Q: A tryptophan on a strand of the Halomonas protein FlhE marks a site it shares with a phenylalanine, two arginines and two histidines. How does a nanobody meet that surface?

The target sequence is: MKLRTALALVGMLVAADAHATGSWSQQVPGPLLTSPGRTVETLLSPPDAASLSGQLVTRVRWRFDHDSAPGGFEGSLCHQEACVEVIHPFGWTDALYGKPADRSLHFRFRRLSPQGPPIKIRYLQVIVDYR

The starting nanobody is: QVQLQESGGGTVQPGGSLKLSCSAAPEDPLRDYPSGWFRQAPGQEREFVAGISGKGDNTYYADSVKGRFTISRDNAMNAVYLQMNSVKAEDTAVYYCAALEDNYDYGLPFFTDYWGQGTQVTVSS

Predicted starting complex, target first:
């Protein structure tokens, strides 16, 4: 059963799944992808990491927009060195289950082709459910 | 609360075609919501199939369906479609429509994902 809440304010108990007790969320401006082959990292930090000491990730959800990208790009979402592939601009993963929730996440984006204008990533967002 | 309804599932022979539809009530316009199709075979995790931006100007496909499936949207019909061509036995699954509503609470991101009940697609030889 999923439990959801808008607890980005206080990091309190949230409705995500049977194991989650809270969540945090973050939105940052996304990067501009200009050079093919160059990986661009963007950090997303919990708003109040101190309140999350000892908490563990149960699920990470993401969302972003981007301009038309005829040549494509690839992305991953990483907790330190543990990364999951980002194929599409909204989704979720349980692959980071059990990792410390008080750490930042970072996206890695890489433009695949010089075709078209630079690719702007917008509304780069995560919601991290934790227990 | 947005309620999504899938339709168009059924049985199809390998190599055949099927078109799935996902719609919502007129008061819940999907035109601003990124939407997508996911599928789940028995004993498997739900996997991404195809996605489309709210404006329809970006589409995304899992490698396993590229070149065979096409996602599209029709804002006048308040619907998102998945055209499945050249279907294979491994395409057998329950297909779910999903849409993402953006919100903010006190200046921080809050987004809600909505899911349909699922529609069965069976590819039988």
């Amino acid at each position: 059963m999923k439990l959801r809440t808008a607890l980005a304010l206080v990091g309190m108990l949230v409705a995500a799944d049977a194991h989650a007790t809270g969540s945090w969320s973050q939105q940052v401006p996304g990067p501009l992808l200009t050079s093919p082959g160059r990986t661009v990292e963007t950090l997303l930090s919990p708003p109040d990491a101190a309140s999350l000491s000892g908490q563990l990730v149960t699920r990470v959800r993401w969302r972003f927009d981007h301009d038309s990208a005829p040549g494509g790009f690839e992305g991953s979402l990483c907790h330190q060195e543990a990364c999951v592939e980002v194929i599409h601009p909204f989704g979720w993963t349980d692959a980071l289950y059990g990792k410390p929730a008080d750490r930042s996440l970072h996206f890695r984006f890489r433009r695949l082709s010089p075709q078209g204008p630079p690719i702007k990533i917008r509304y780069l967002q995560v919601i991290v459910d934790y227990r | 609360q947005v309620q999504l309804q899938e339709s168009g599932g059924g049985t199809v022979q390998p190599g055949g075609s099927l078109k799935l539809s996902c719609s919502a009530a007129p008061e819940d316009p999907l035109r601003d919501y990124p939407s997508g199709w996911f599928r789940q075979a028995p004993g498997q995790e739900r996997e991404f199939v195809a996605g489309i931006s709210g404006k329809g100007d970006n589409t995304y496909y899992a490698d396993s369906v590229k070149g065979r499936f096409t996602i599209s949207r029709d804002n006048a019909m308040n619907a998102v479609y998945l055209q499945m061509n050249s279907v294979k036995a491994e395409d057998t699954a329950v297909y779910y429509c999903a849409a993402l509503e953006d919100n903010y609470d006190y200046g921080l991101p809050f987004f809600t994902d909505y899911w349909g009940q699922g529609t069965q697609v069976t590819v039988s030889s």

A: Its framework lies against that tryptophan, target W92, while CDR1 meets target F90, CDR2 meets the histidines and CDR3 lies across the strands. Numbering is sequential along each chain, with no antibody scheme. Every structure and outcome here is predicted, not measured. Each trial edits the best design so far, called the parent.

Q: The first trial is L108F+F111L, in CDR3. L108 grazes target S25, while F111 rests on target R61, W62, R63, Q125 and I127. What happens?

A: Predicted affinity is far lower, and no reliable pose emerges. Leucine may cover that broad patch less well than a flat ring, though L108F could also contribute.

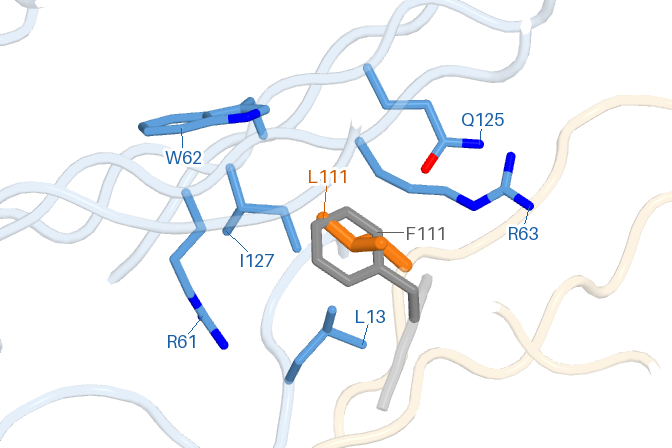
F111L beside target R61, W62, R63 and I127, with the old side chain gray, the new one orange and the target blue. Throughout, dashed lines are the polar contacts of just the one model drawn; the text counts only contacts that most of the models share.

Q: What about Y60L+Y104T? Y60, in CDR2, hydrogen-bonds to target H66 and lies against H66, H88 and P89. Y104, in CDR3, skims target Q27 and Q125.

A: This scores far below the parent, with no dependable placement. Y60 has more contacts to lose, making it the likelier cause.

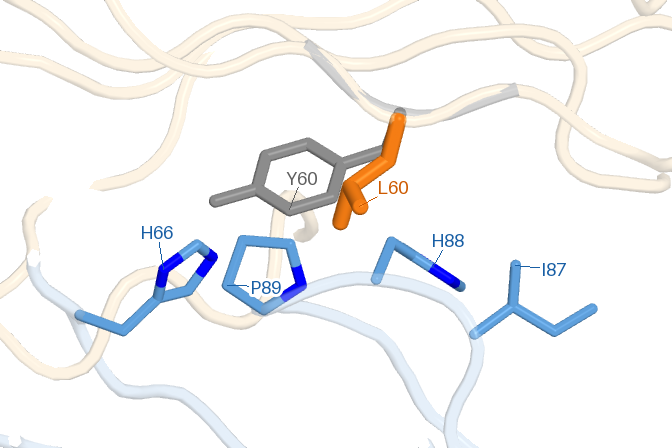
Y60L overlaid on the parent's pose, near target H66, H88 and P89.

Q: And L108R+F110Y? L108 only brushes target S25, and its CDR3 neighbor F110 has no lasting contact.

A: Predicted affinity is higher, and this becomes the parent. The pose shifts, R108 rests on target P47, and Y110 hydrogen-bonds to target R61 while leaning on I127. Tyrosine keeps the ring and adds a hydroxyl that can pair with arginine, a plausible benefit, though the credit is shared.

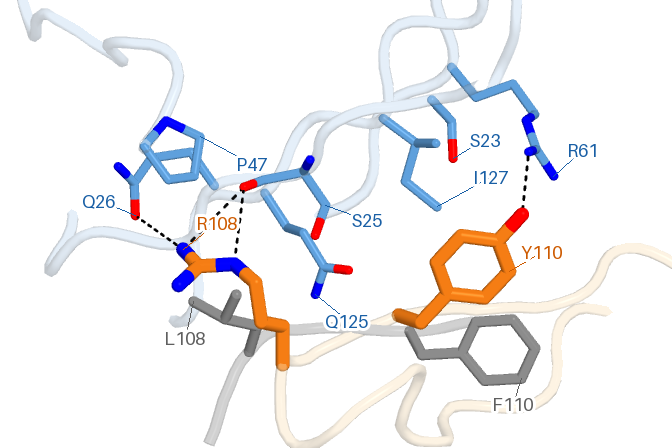
F110Y and L108R with target P47, R61 and I127.

Q: How does S35R+N58I fare? S35, in CDR1, lightly touches target F90, and N58, in CDR2, sits against target H66.

A: It is expected to reduce affinity sharply, and the complex cannot be placed with confidence. Arginine may crowd the area near F90, or isoleucine may suit the polar histidine poorly.

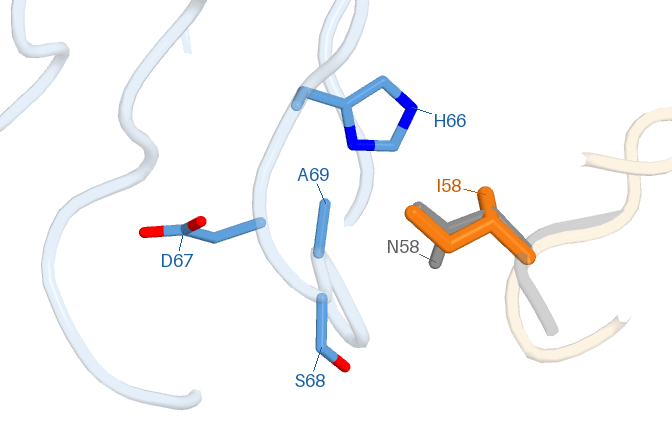
N58I overlaid on the parent's pose, near target H66 and D67.

Q: Take Y60F+Y110N. Y60 hydrogen-bonds to target H66, and Y110 to target R61.

A: The pair scores far below the parent and yields no trustworthy pose. One edit removes a hydroxyl and the other a whole ring, so the hydroxyl's own worth at position 60 stays unknown.

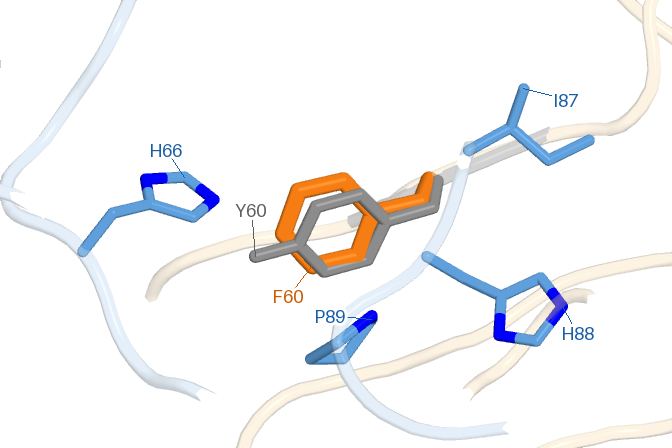
Y60F overlaid on the parent's pose, near target H66, H88 and P89.

Q: What of R108E+P109S+Y110F? R108 touches target P47, P109 meets target Q27 and makes a backbone hydrogen bond with S25, and Y110 engages target R61 and I127.

A: Predicted affinity is lower. In a shifted pose, E108 grazes target T5, F110 lies on target R4, and S109 only skims target S25, Q27 and Q125. Framework F48 also leaves target I87. Losing proline's rigidity and two hydrogen bonds probably loosens the loop's hold.

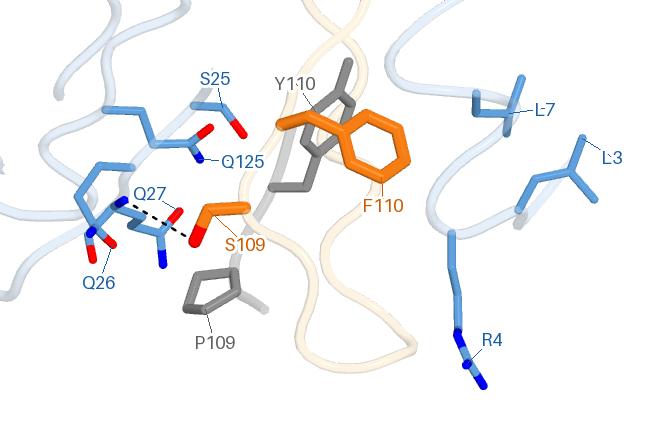
Y110F and P109S with target R4, S25, Q27 and Q125.

Q: And Y60T+Y110M? These replace the rings against target H66, H88 and P89, and against target I127.

A: It scores far below the parent, without a credible pose. Threonine's hydroxyl probably cannot reach as far as tyrosine's, and methionine is a poor hydrogen-bond partner for target R61.

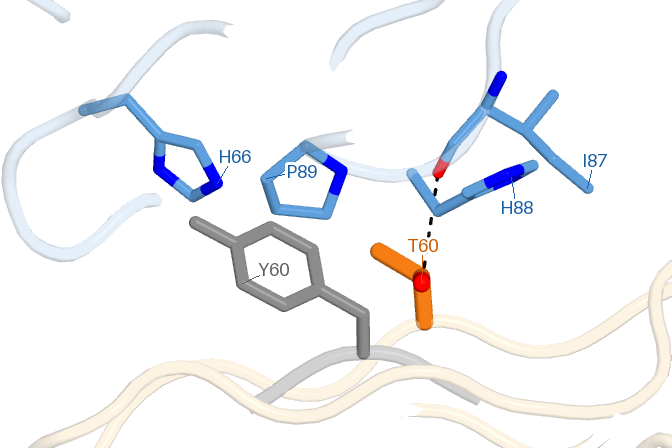
Y60T beside target H66, H88 and P89.

Q: What does S35N+R108L do? S35 is at the edge of target F90, and R108 is on target P47.

A: A large drop in affinity is predicted, and the placement is uncertain. The starting design holds a pose with L108, which casts suspicion on S35N without isolating it.

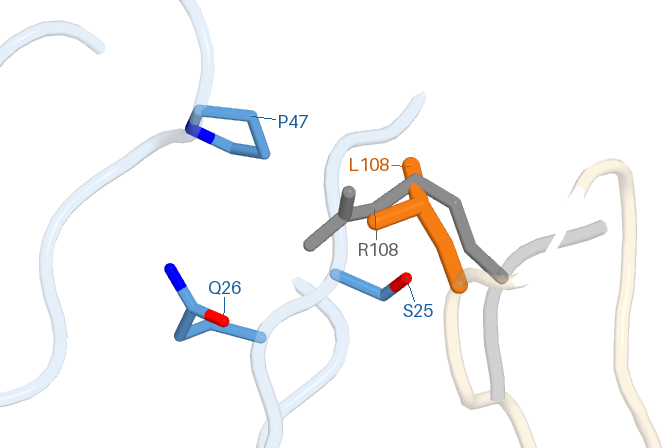
R108L overlaid on the parent's pose, near target S25, Q26 and P47.

Q: Consider G36L+R108E. G36, in CDR1, just reaches target F90, and R108 contacts target P47.

A: Predicted affinity is much lower, with no settled pose. An earlier E108 variant keeps one, so adding bulk where glycine leaves room may be the greater problem.

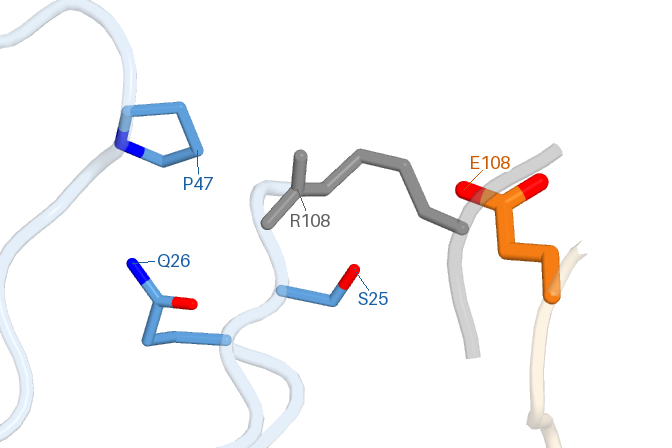
R108E beside target S25, Q26 and P47.

Q: How about G36E+Y60R+R108G? The old residues touch target F90, the histidine pair and P47, respectively.

A: These are expected to reduce affinity greatly, and no arrangement is convincing. A charge beside nonpolar F90, the lost ring or a floppier CDR3 could each be responsible.

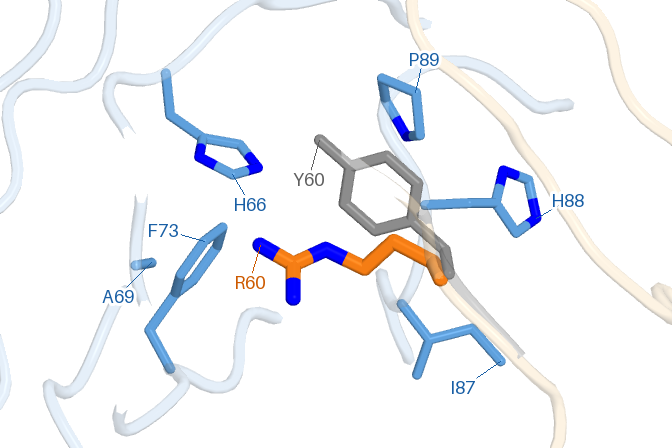
Y60R overlaid on the parent's pose, near target H66, H88 and P89.

Q: And N58I+F111V? N58 adjoins target H66, and F111 covers target R61 through R63, Q125 and I127.

A: The variant scores far below the parent and lacks a reliable pose. Valine, like leucine, may be too small to replace the ring, but N58I also appears in an earlier steep loss.

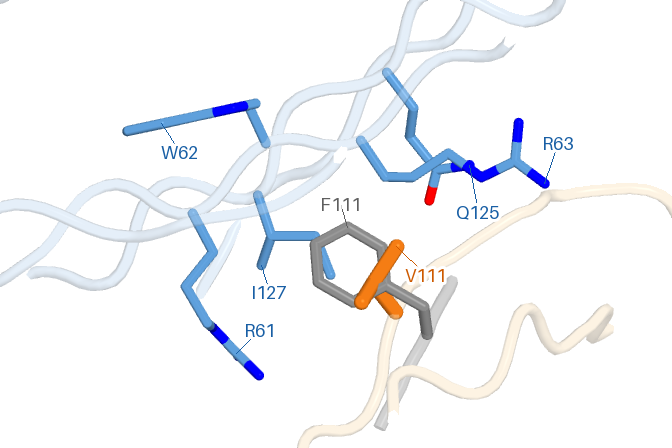
F111V overlaid on the parent's pose, near target R61, R63 and I127.

Q: What comes of D32I+P34M, in CDR1? D32 makes no persistent contact, and P34 rests on target F90.

A: Predicted affinity is far higher, and both edits carry forward. M34 reaches target P89 as well as F90, while I32 stays out of steady contact. The pose shifts: binder Y33 gains target R63 and Y123, and framework F38 gains F90. Binder F48 loses target I87, and Y60 loses H88 and its hydrogen bond to H66. Flexible, nonpolar methionine plausibly fits around the two target rings, though D32I may help indirectly.

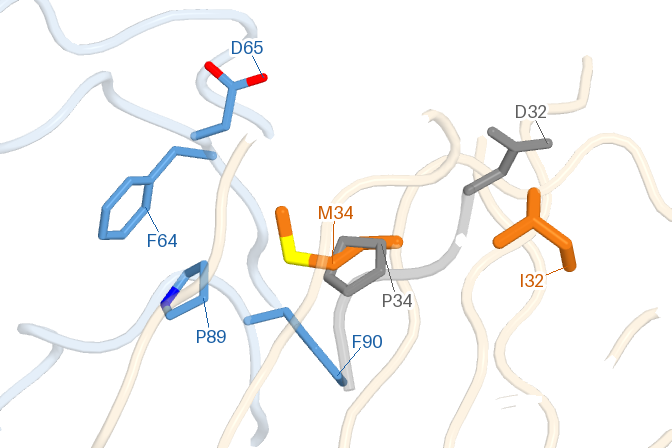
P34M and D32I with target P89 and F90.

Q: What about D102Q+F111E, in CDR3? D102 forms a salt bridge with target R63, and F111 lies on the patch around it.

A: This is expected to reduce affinity severely, leaving no dependable pose. Glutamine gives up the charge pairing, and glutamate, despite the nearby arginines, probably cannot replace a ring's packing.

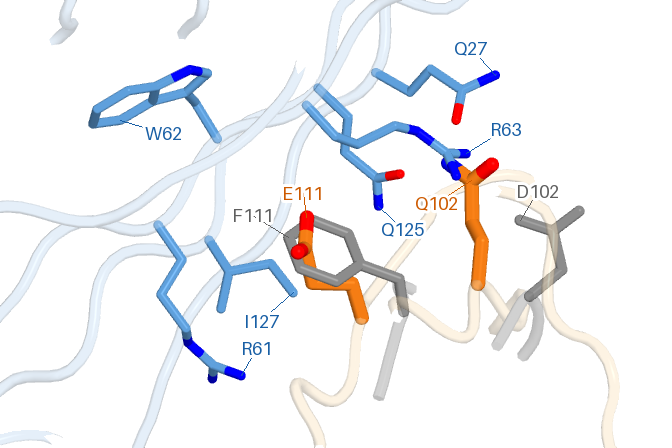
F111E and D102Q overlaid on the parent's pose, near target R61, R63 and I127.

Q: And R108S+Y110L+F111N? R108 now hydrogen-bonds to target Q26 besides touching P47, while Y110 and F111 cover target R61, I127 and their neighbors.

A: It scores far below the parent, and its position on the target is unresolved. Removing both rings and the arginine likely strips away too much contact.

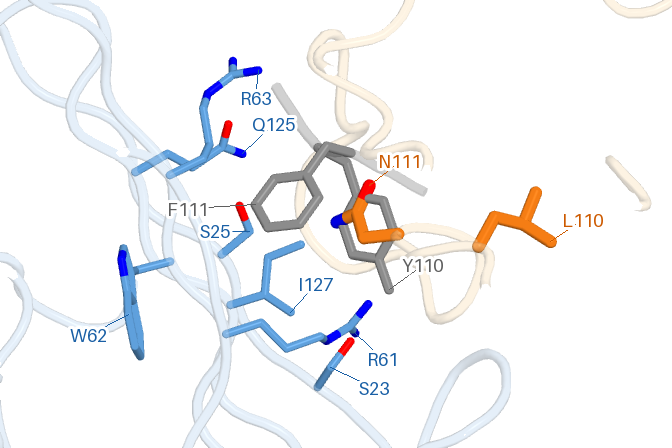
F111N and Y110L overlaid on the parent's pose, near target R61, Q125 and I127.

Q: How does Y33S+S35M+G56T do? Y33 lies on target R63 and Y123 and hydrogen-bonds to the backbone of target D65. S35 brushes target F90, and G56, in CDR2, has no stable contact.

A: The trio is expected to enhance affinity and is kept. S33 hydrogen-bonds to target R63, and both T56 and binder S53 to target D65. Binder K55 settles on target Y123, though near the like charge of R63. Small hydroxyl side chains seem to suit this polar patch. M35 has no steady contact, so its part is unexplained, but size alone cannot account for the earlier losses involving position 35.

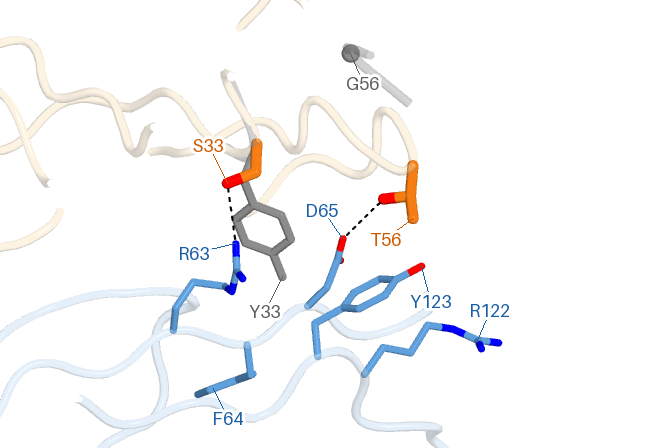
Y33S and G56T with target R63, D65 and Y123.

Q: Which design is best overall?

A: That one, carrying D32I+Y33S+P34M+S35M+G56T+L108R+F110Y. Its interface is confidently modelled, and its predicted affinity is far higher than the start's.

Its sequence is: QVQLQESGGGTVQPGGSLKLSCSAAPEDPLRISMMGWFRQAPGQEREFVAGISGKTDNTYYADSVKGRFTISRDNAMNAVYLQMNSVKAEDTAVYYCAALEDNYDYGRPYFTDYWGQGTQVTVSS

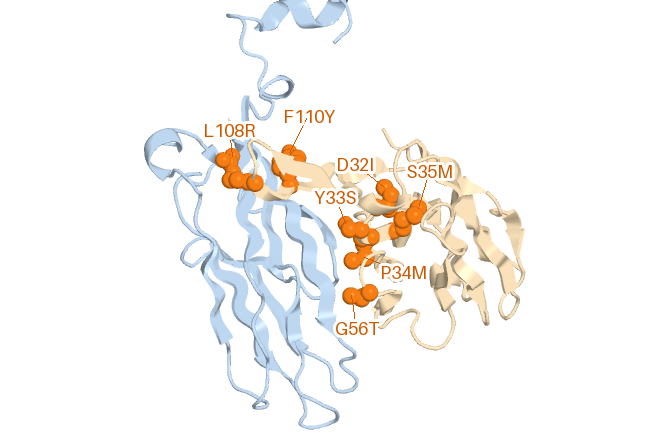
The final complex, with the target pale blue, the binder pale orange and side chains changed from the start as orange spheres.

Q: What does this target want from a binder?

A: The predictions favor aromatic rings on its strands: F111 over target R61, W62, R63, Q125 and I127, and Y110 hydrogen-bonded to R61. Beside them, P109 makes backbone bonds and R108 reaches target P47. The acidic binder residues D102 and D113 pair with target R63 and R61, respectively.

Around target P89 and F90 they favor nonpolar side chains, supplied by binder M34, F38, F48 and L100, while framework R46 and W115 cover target W92. Binder Y60 lies on target H66 and P89, and small hydroxyl residues at binder positions 33, 53 and 56 serve target R63 and D65.

They disfavor replacing Y60 or F111, removing the ring at 110, enlarging G36, putting isoleucine at 58, or putting arginine or asparagine at 35. Because edits always come in groups, these warnings apply most firmly to the combinations tried.